Minibinder mutants against ribosomal protein bS16

The target is small ribosomal subunit protein bS16 from the Patescibacteria group.

Target sequence: MLKIRFKKIGKRNQPAFKIVVVESWRAPSSGKFVEEVGFYNPLTKEKVLRKERIEHWLMCGAKPSETVHNLLVKEGIIKGKKIPKHKIKKEKEKKETPQASSQASPQATTQ

Starting binder: GGYEMTIDEMIDYIRYLINNAEDEDGREEVNDELFLILNYHEYATKGQMETVYDLWEQFEVRVAEVLANQ

Computed backbone of the complex, before any changes:
Amino acid sequence: MLKIRFKKIGKRNQPAFKIVVVESWRAPSSGKFVEEVGFYNPLTKEKVLRKERIEHWLMCGAKPSETVHNLLVKEGIIKGKKIPKHKIKKEKEKKETPQASSQASPQATTQ
Amino acid sequence: GGYEMTIDEMIDYIRYLINNAEDEDGREEVNDELFLILNYHEYATKGQMETVYDLWEQFEVRVAEVLANQ
Repeated sequence: MLKIRFKKIGKRNQPAFKIVVVESWRAPSSGKFVEEVGFYNPLTKEKVLRKERIEHWLMCGAKPSETVHNLLVKEGIIKGKKIPKHKIKKEKEKKETPQASSQASPQATTQ
Repeated sequence: GGYEMTIDEMIDYIRYLINNAEDEDGREEVNDELFLILNYHEYATKGQMETVYDLWEQFEVRVAEVLANQ
């Protein structure tokens, strides 16, 4: 059984990921994998995807993790529906919009 | 929507997942959530990012412990 998943690489404060095809029983940190098929840096958003290699392994029955699947859909490499994941709540936004106070003077006094 | 979380809520969720991952599916879920929160780094403070890096290290230790016992 083959999986396609992110494998963390880089230093503690410089995380990056390889996208690897791996047998499911192998440890995530074992360093052994069948093939590296991409790269993703979450800090810079830089990515490299080997489309033909990814498509090959998908045809062989490799199962992508949910986050790999969503990346492949987003980049147009596969067709399908994204798997629902968390959305970040923006803490800097307290309300709907700052424009909600578009000046009470426009006609608020005539009512 | 229904899946919105703050960074602190995501950190708490990941900590819970790490402590409760007992099989390959649970460990894959942790890996996915750690990837996801790193992708949202722009919404995190420096201190929150240090916590995320610590969680990743805790996850790696946990995985090594589980596999050493197999």

All structures and binding outcomes here come from computation, not from measurement.

Mutant 1. D32->S and L38->K. In the starting binder, the first baseline, D32 hydrogen-bonds to target S65 and T67, while L38 packs against target P15, F17 and P42. With these mutations, the binder is predicted to grip the target far worse. No reliable pose emerges. Shortening D32 and putting a charge on a nonpolar patch could both contribute.

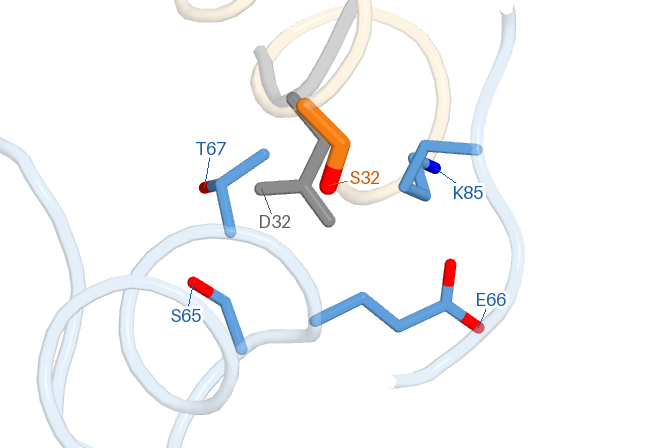
D32->S overlaid on the baseline pose near target S65, E66, T67 and K85, with the old side chain gray, the new one orange and target residues blue. These views use one predicted model apiece and draw its polar contacts as dashes; some don't hold up in repeat predictions, and the text doesn't count them.

Mutant 2. Y3->F and L36->Y. Y3 rests on target P84 and pairs backbones with K87; L36 lies against target K85 and H86. With both in place, predicted binding rises, and this becomes the baseline. The pose shifts, and F3 moves onto target H86 while keeping its backbone bond. Y36 also reaches target T67 and I88 and hydrogen-bonds to the H86 backbone. The larger ring may fill this site better, though F3 could share the credit.

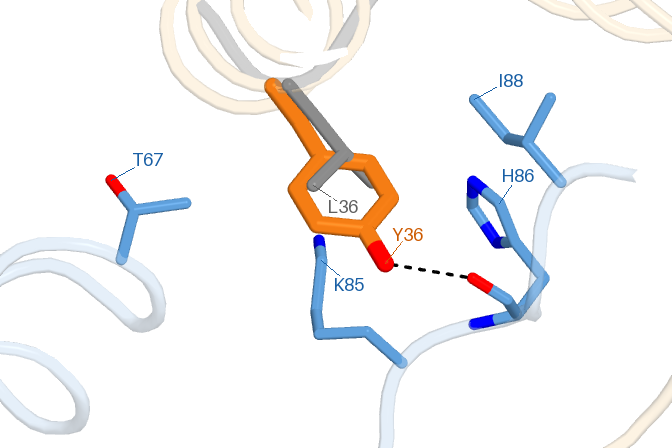
L36->Y beside target T67, K85, H86 and I88, with the old binder overlaid on the new pose.

Mutant 3. L38->P and D54->Y. L38 covers target P15, F17 and P42, and D54 forms a salt bridge with target R12. The computed call: binding is sharply down. The model cannot place the binder with confidence. Proline probably distorts the second helix, and tyrosine cannot replace the charge pair.

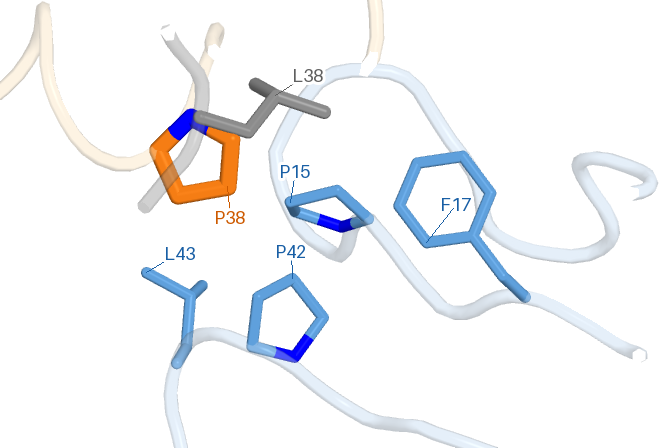
L38->P with target P15, F17, P42 and L43.

Mutant 4. D32->I and Y43->H. D32 bonds to target S65 and T67 and pairs with K85; Y43 leans on target K90. For predicted binding, the pair is strongly detrimental. The pose is uncertain. Isoleucine has no side-chain hydrogen bonds to offer, a plausible cause, but the histidine's effect cannot be separated.

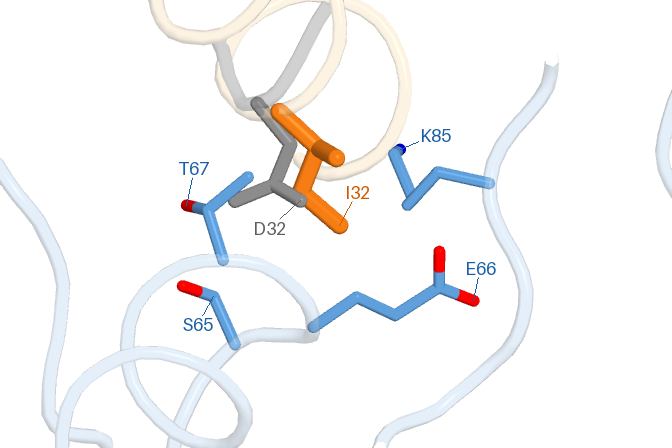
D32->I overlaid on the baseline pose near target S65, E66, T67 and K85.

Mutant 5. N39->R and D54->W. N39 hydrogen-bonds to target Y40 and, through a backbone bond, to K45; D54 pairs with target R12. Following these mutations, the target is expected to be bound worse than by the baseline. R39 and W54 only graze those partners, and binder E50 also loses its salt bridge to R12. Bulk seems a poor substitute for these polar contacts.

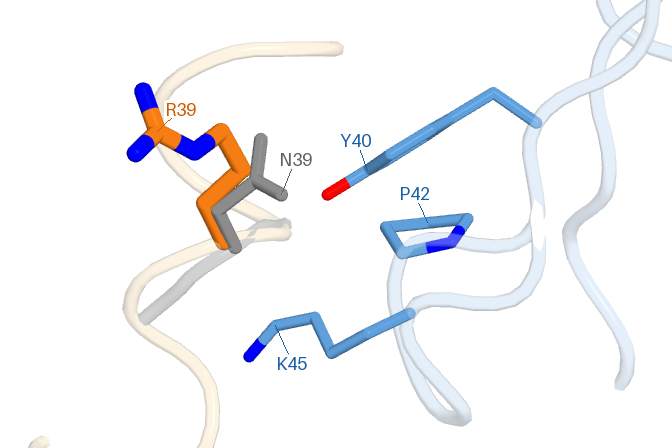
N39->R with target Y40, P42 and K45.

Mutant 6. E42->D and Y43->F. E42 has no lasting target contact, and Y43 rests on target K90. Modelled affinity worsens greatly. F43 still meets K90 and D42 stays free, but the pose shifts and binder D25 loses its salt bridge to target K3. The local contacts do not explain so large a drop.

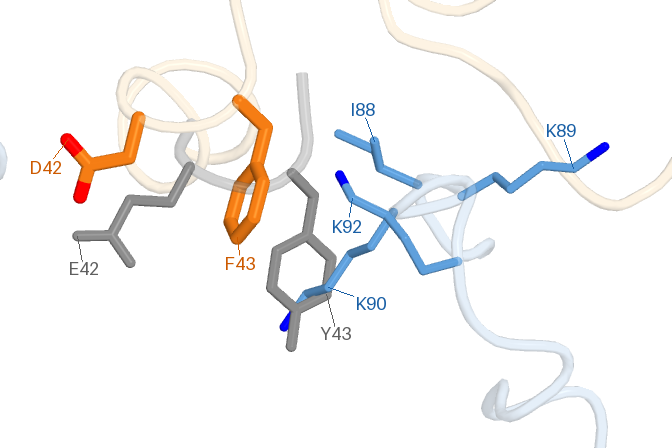
Y43->F and E42->D with target I88, K89, K90 and K92.

Mutant 7. R27->L and E29->H. R27 lies against target W25, while E29 makes no consistent contact. With these mutations, the binder is predicted to grip the target better, and both enter the baseline. Neither new side chain holds on to the target, so contacts leave the gain unexplained.

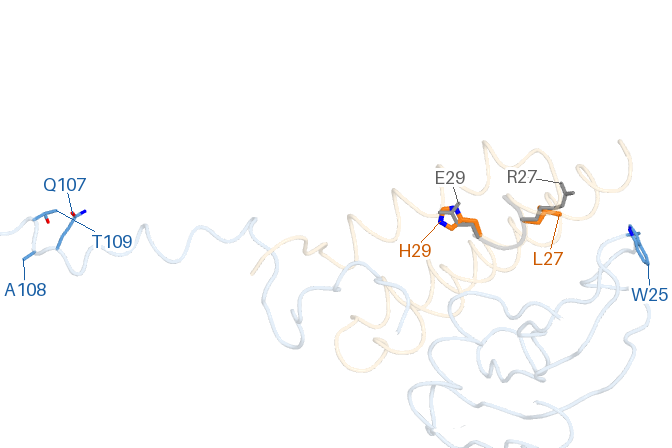
R27->L and E29->H with target W25, Q107, A108 and T109.

Mutant 8. E4->K and D32->F. E4 brushes target K87 and K89; D32 bonds to target S65 and T67. With both in place, computed binding falls steeply. K4 lies against target K89 and F32 against E66, T67 and K85. The aspartate's hydrogen bonds vanish, as do the salt bridges from binder D25 and E28 to target K3, although binder E24 picks one up. The ring may disrupt this polar region, and K4 adds positive charge beside lysines.

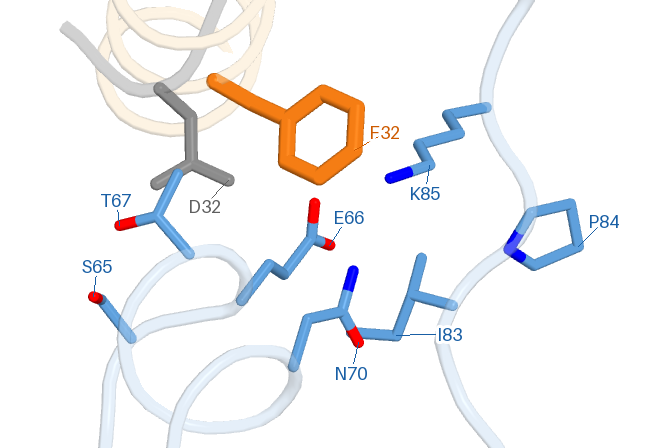
D32->F with target S65, E66, T67 and K85 among the surrounding residues.

Mutant 9. M5->Q and W56->E. M5 packs on target H86 and pairs backbones with K87 and K89; W56 covers target K8 and F17. The predicted call: binding is down. Q5 keeps those contacts and hydrogen-bonds to H86, while binder E33 loses its own bond there. E56 pairs with K8 but leaves F17, suggesting that a salt bridge does not repay the lost aromatic packing.

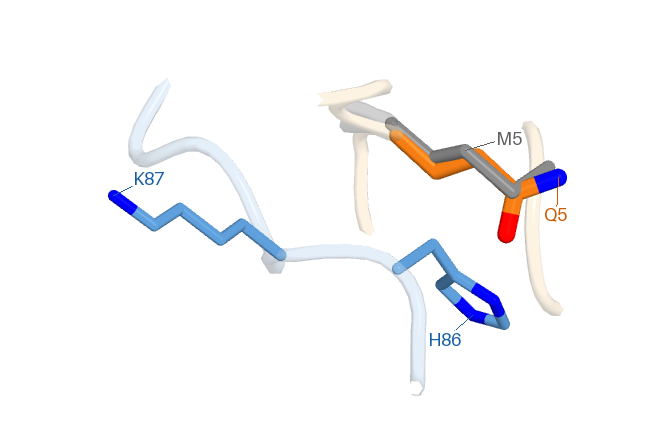
M5->Q with target H86 and K87.

Mutant 10. G2->E and E33->Y. G2 has no stable contact; E33 pairs with target K85 and hydrogen-bonds to H86. For predicted binding, these mutations are neutral, and the baseline stays. E2 remains free. Y33 keeps a bond to H86 and packs along K85, which may offset the missing salt bridge.

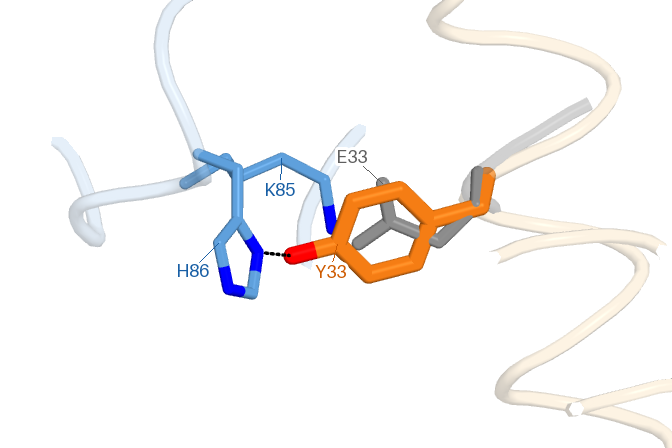
E33->Y with target K85 and H86.

Mutant 11. E33->Y and N39->E. E33 engages target K85 and H86, and N39 hydrogen-bonds to target Y40. Following these mutations, the target is expected to be bound about as well as by the baseline, which is retained. Y33 behaves as before. E39 packs against Y40 and makes a backbone bond with target K45, so the asparagine's hydrogen bond appears replaceable.

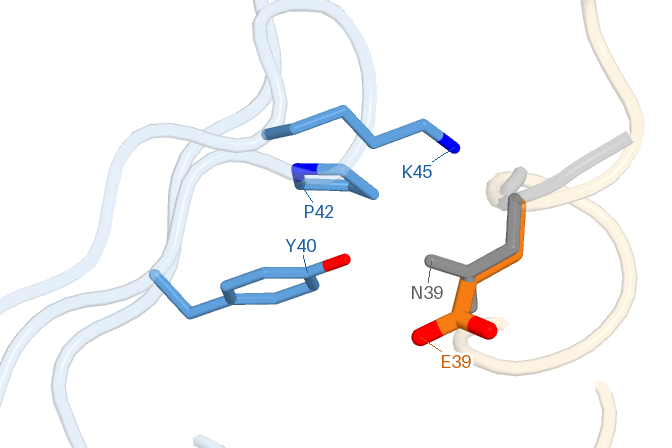
N39->E with target Y40, P42 and K45.

Mutant 12. E4->V and L38->A. E4 skims target K87 and K89, while L38 spans target P15, F17 and P42. Modelled affinity worsens. V4 settles against K89, but A38 reaches only P42. Uncovering the rest of that nonpolar patch is the likelier cost.

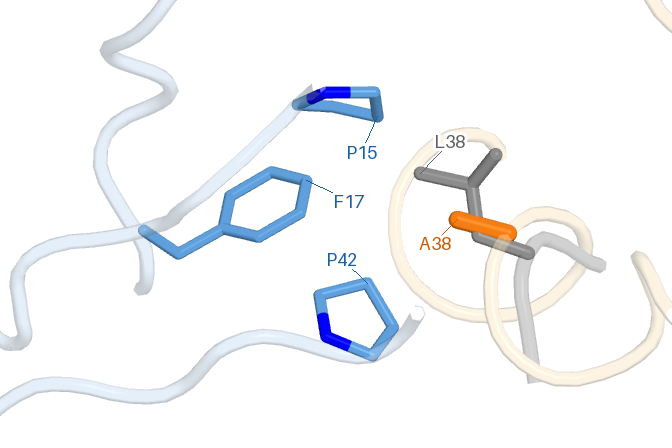
L38->A with target P15, F17 and P42.

Mutant 13. E33->Y and F35->V. E33 binds target K85 and H86; F35 sits among target F6, F17, Y40 and T67. With these mutations, the binder is predicted to grip the target about the same, and neither is kept. Y33 again meets both partners. V35 retains only F6 and F17, hinting that those are the contacts that matter here.

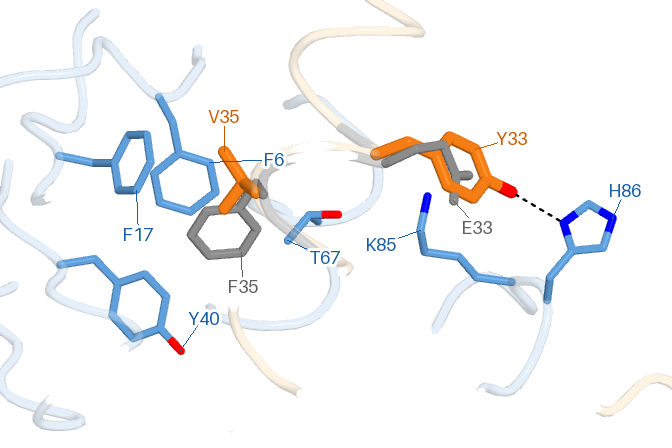
F35->V and E33->Y with target F6, F17, Y40, T67, K85 and H86.

Mutant 14. D32->S and Y43->G. D32 bonds to target S65 and T67, and Y43 lies on target K90. With both in place, predicted binding falls. S32 hardly reaches target E66 and T67, G43 loses contact, and both salt bridges to target K3 disappear. Serine is probably too short for the aspartate's bonds, and glycine may also loosen the helix.

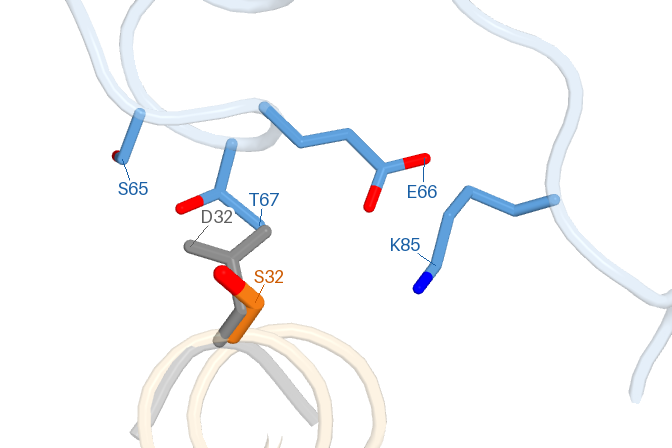
D32->S with target S65, E66, T67 and K85.

Mutant 15. L38->P and D54->W. L38 packs against target P15, F17 and P42; D54 pairs with target R12. The computed call: binding is far down. P38 touches only P42, W54 makes no lasting contact, and binder E50 loses a backbone bond with R12. Lost packing, helix strain and the missing salt bridge may all contribute.

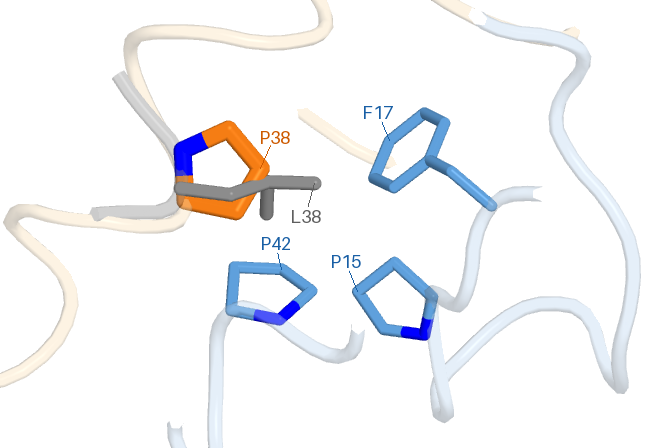
L38->P with target P15, F17 and P42.

Mutant 16. E42->Q and Y43->I. E42 is free of steady contacts, and Y43 rests on target K90. For predicted binding, the pair is neutral and is not adopted. Q42 stays free, while I43 spreads across target I88, K89 and K90. An aromatic ring seems unnecessary here, yet the broader packing brings no clear gain.

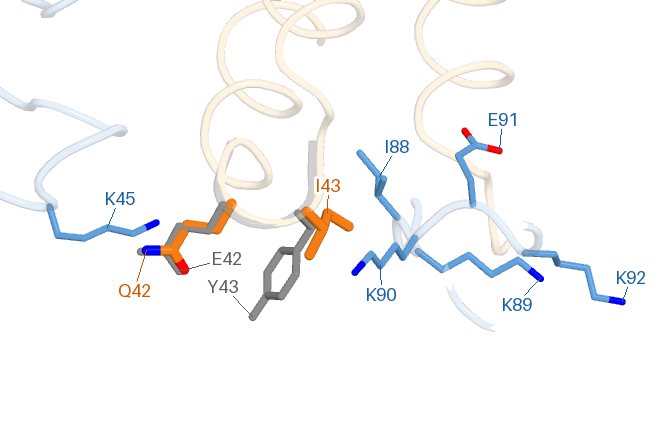
Y43->I and E42->Q with target I88, K89 and K90 among the nearby residues.

The best design is mutant 7, carrying Y3->F, L36->Y, R27->L and E29->H. It has a confidently modelled interface and is predicted to bind far better than the starting binder.

Final binder: GGFEMTIDEMIDYIRYLINNAEDEDGLEHVNDELFYILNYHEYATKGQMETVYDLWEQFEVRVAEVLANQ

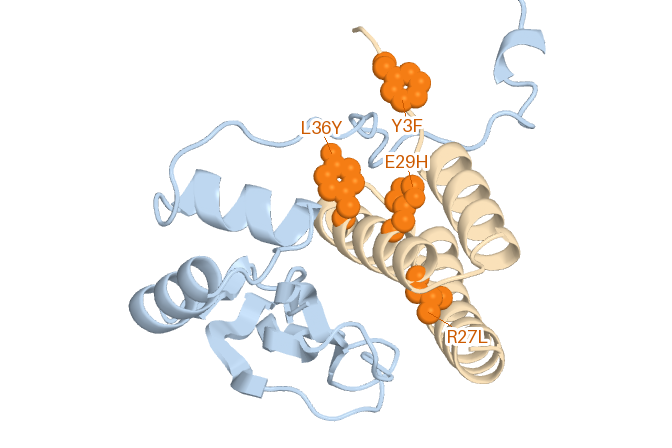
The final complex, with the target pale blue, the binder pale orange and side chains that differ from the start as orange spheres.

The predictions favor a binder whose second helix combines nonpolar packing with short polar contacts, though paired mutations make each position's role an inference. Binder position 38 suits leucine against target P15, F17 and P42, with W56 also covering F17. Position 32 suits aspartate, bonding to target S65 and T67; every mutant replacing it does worse. Tyrosine at 36 fits along target K85, H86 and I88, while binder F3 and M5 pair backbones with the same loop. The favored design also places acids by target K3 (binder D25 and E28) and R12 (binder E50, D54 and E57), and keeps L27 and H29, whose benefit is unexplained.

There appears to be room for tyrosine at binder position 33, valine at 35, glutamate at 39 and isoleucine at 43. The predictions argue against proline, alanine or lysine at 38, serine or bulky nonpolar residues at 32, aromatics in place of D54, and trading W56 for a charge.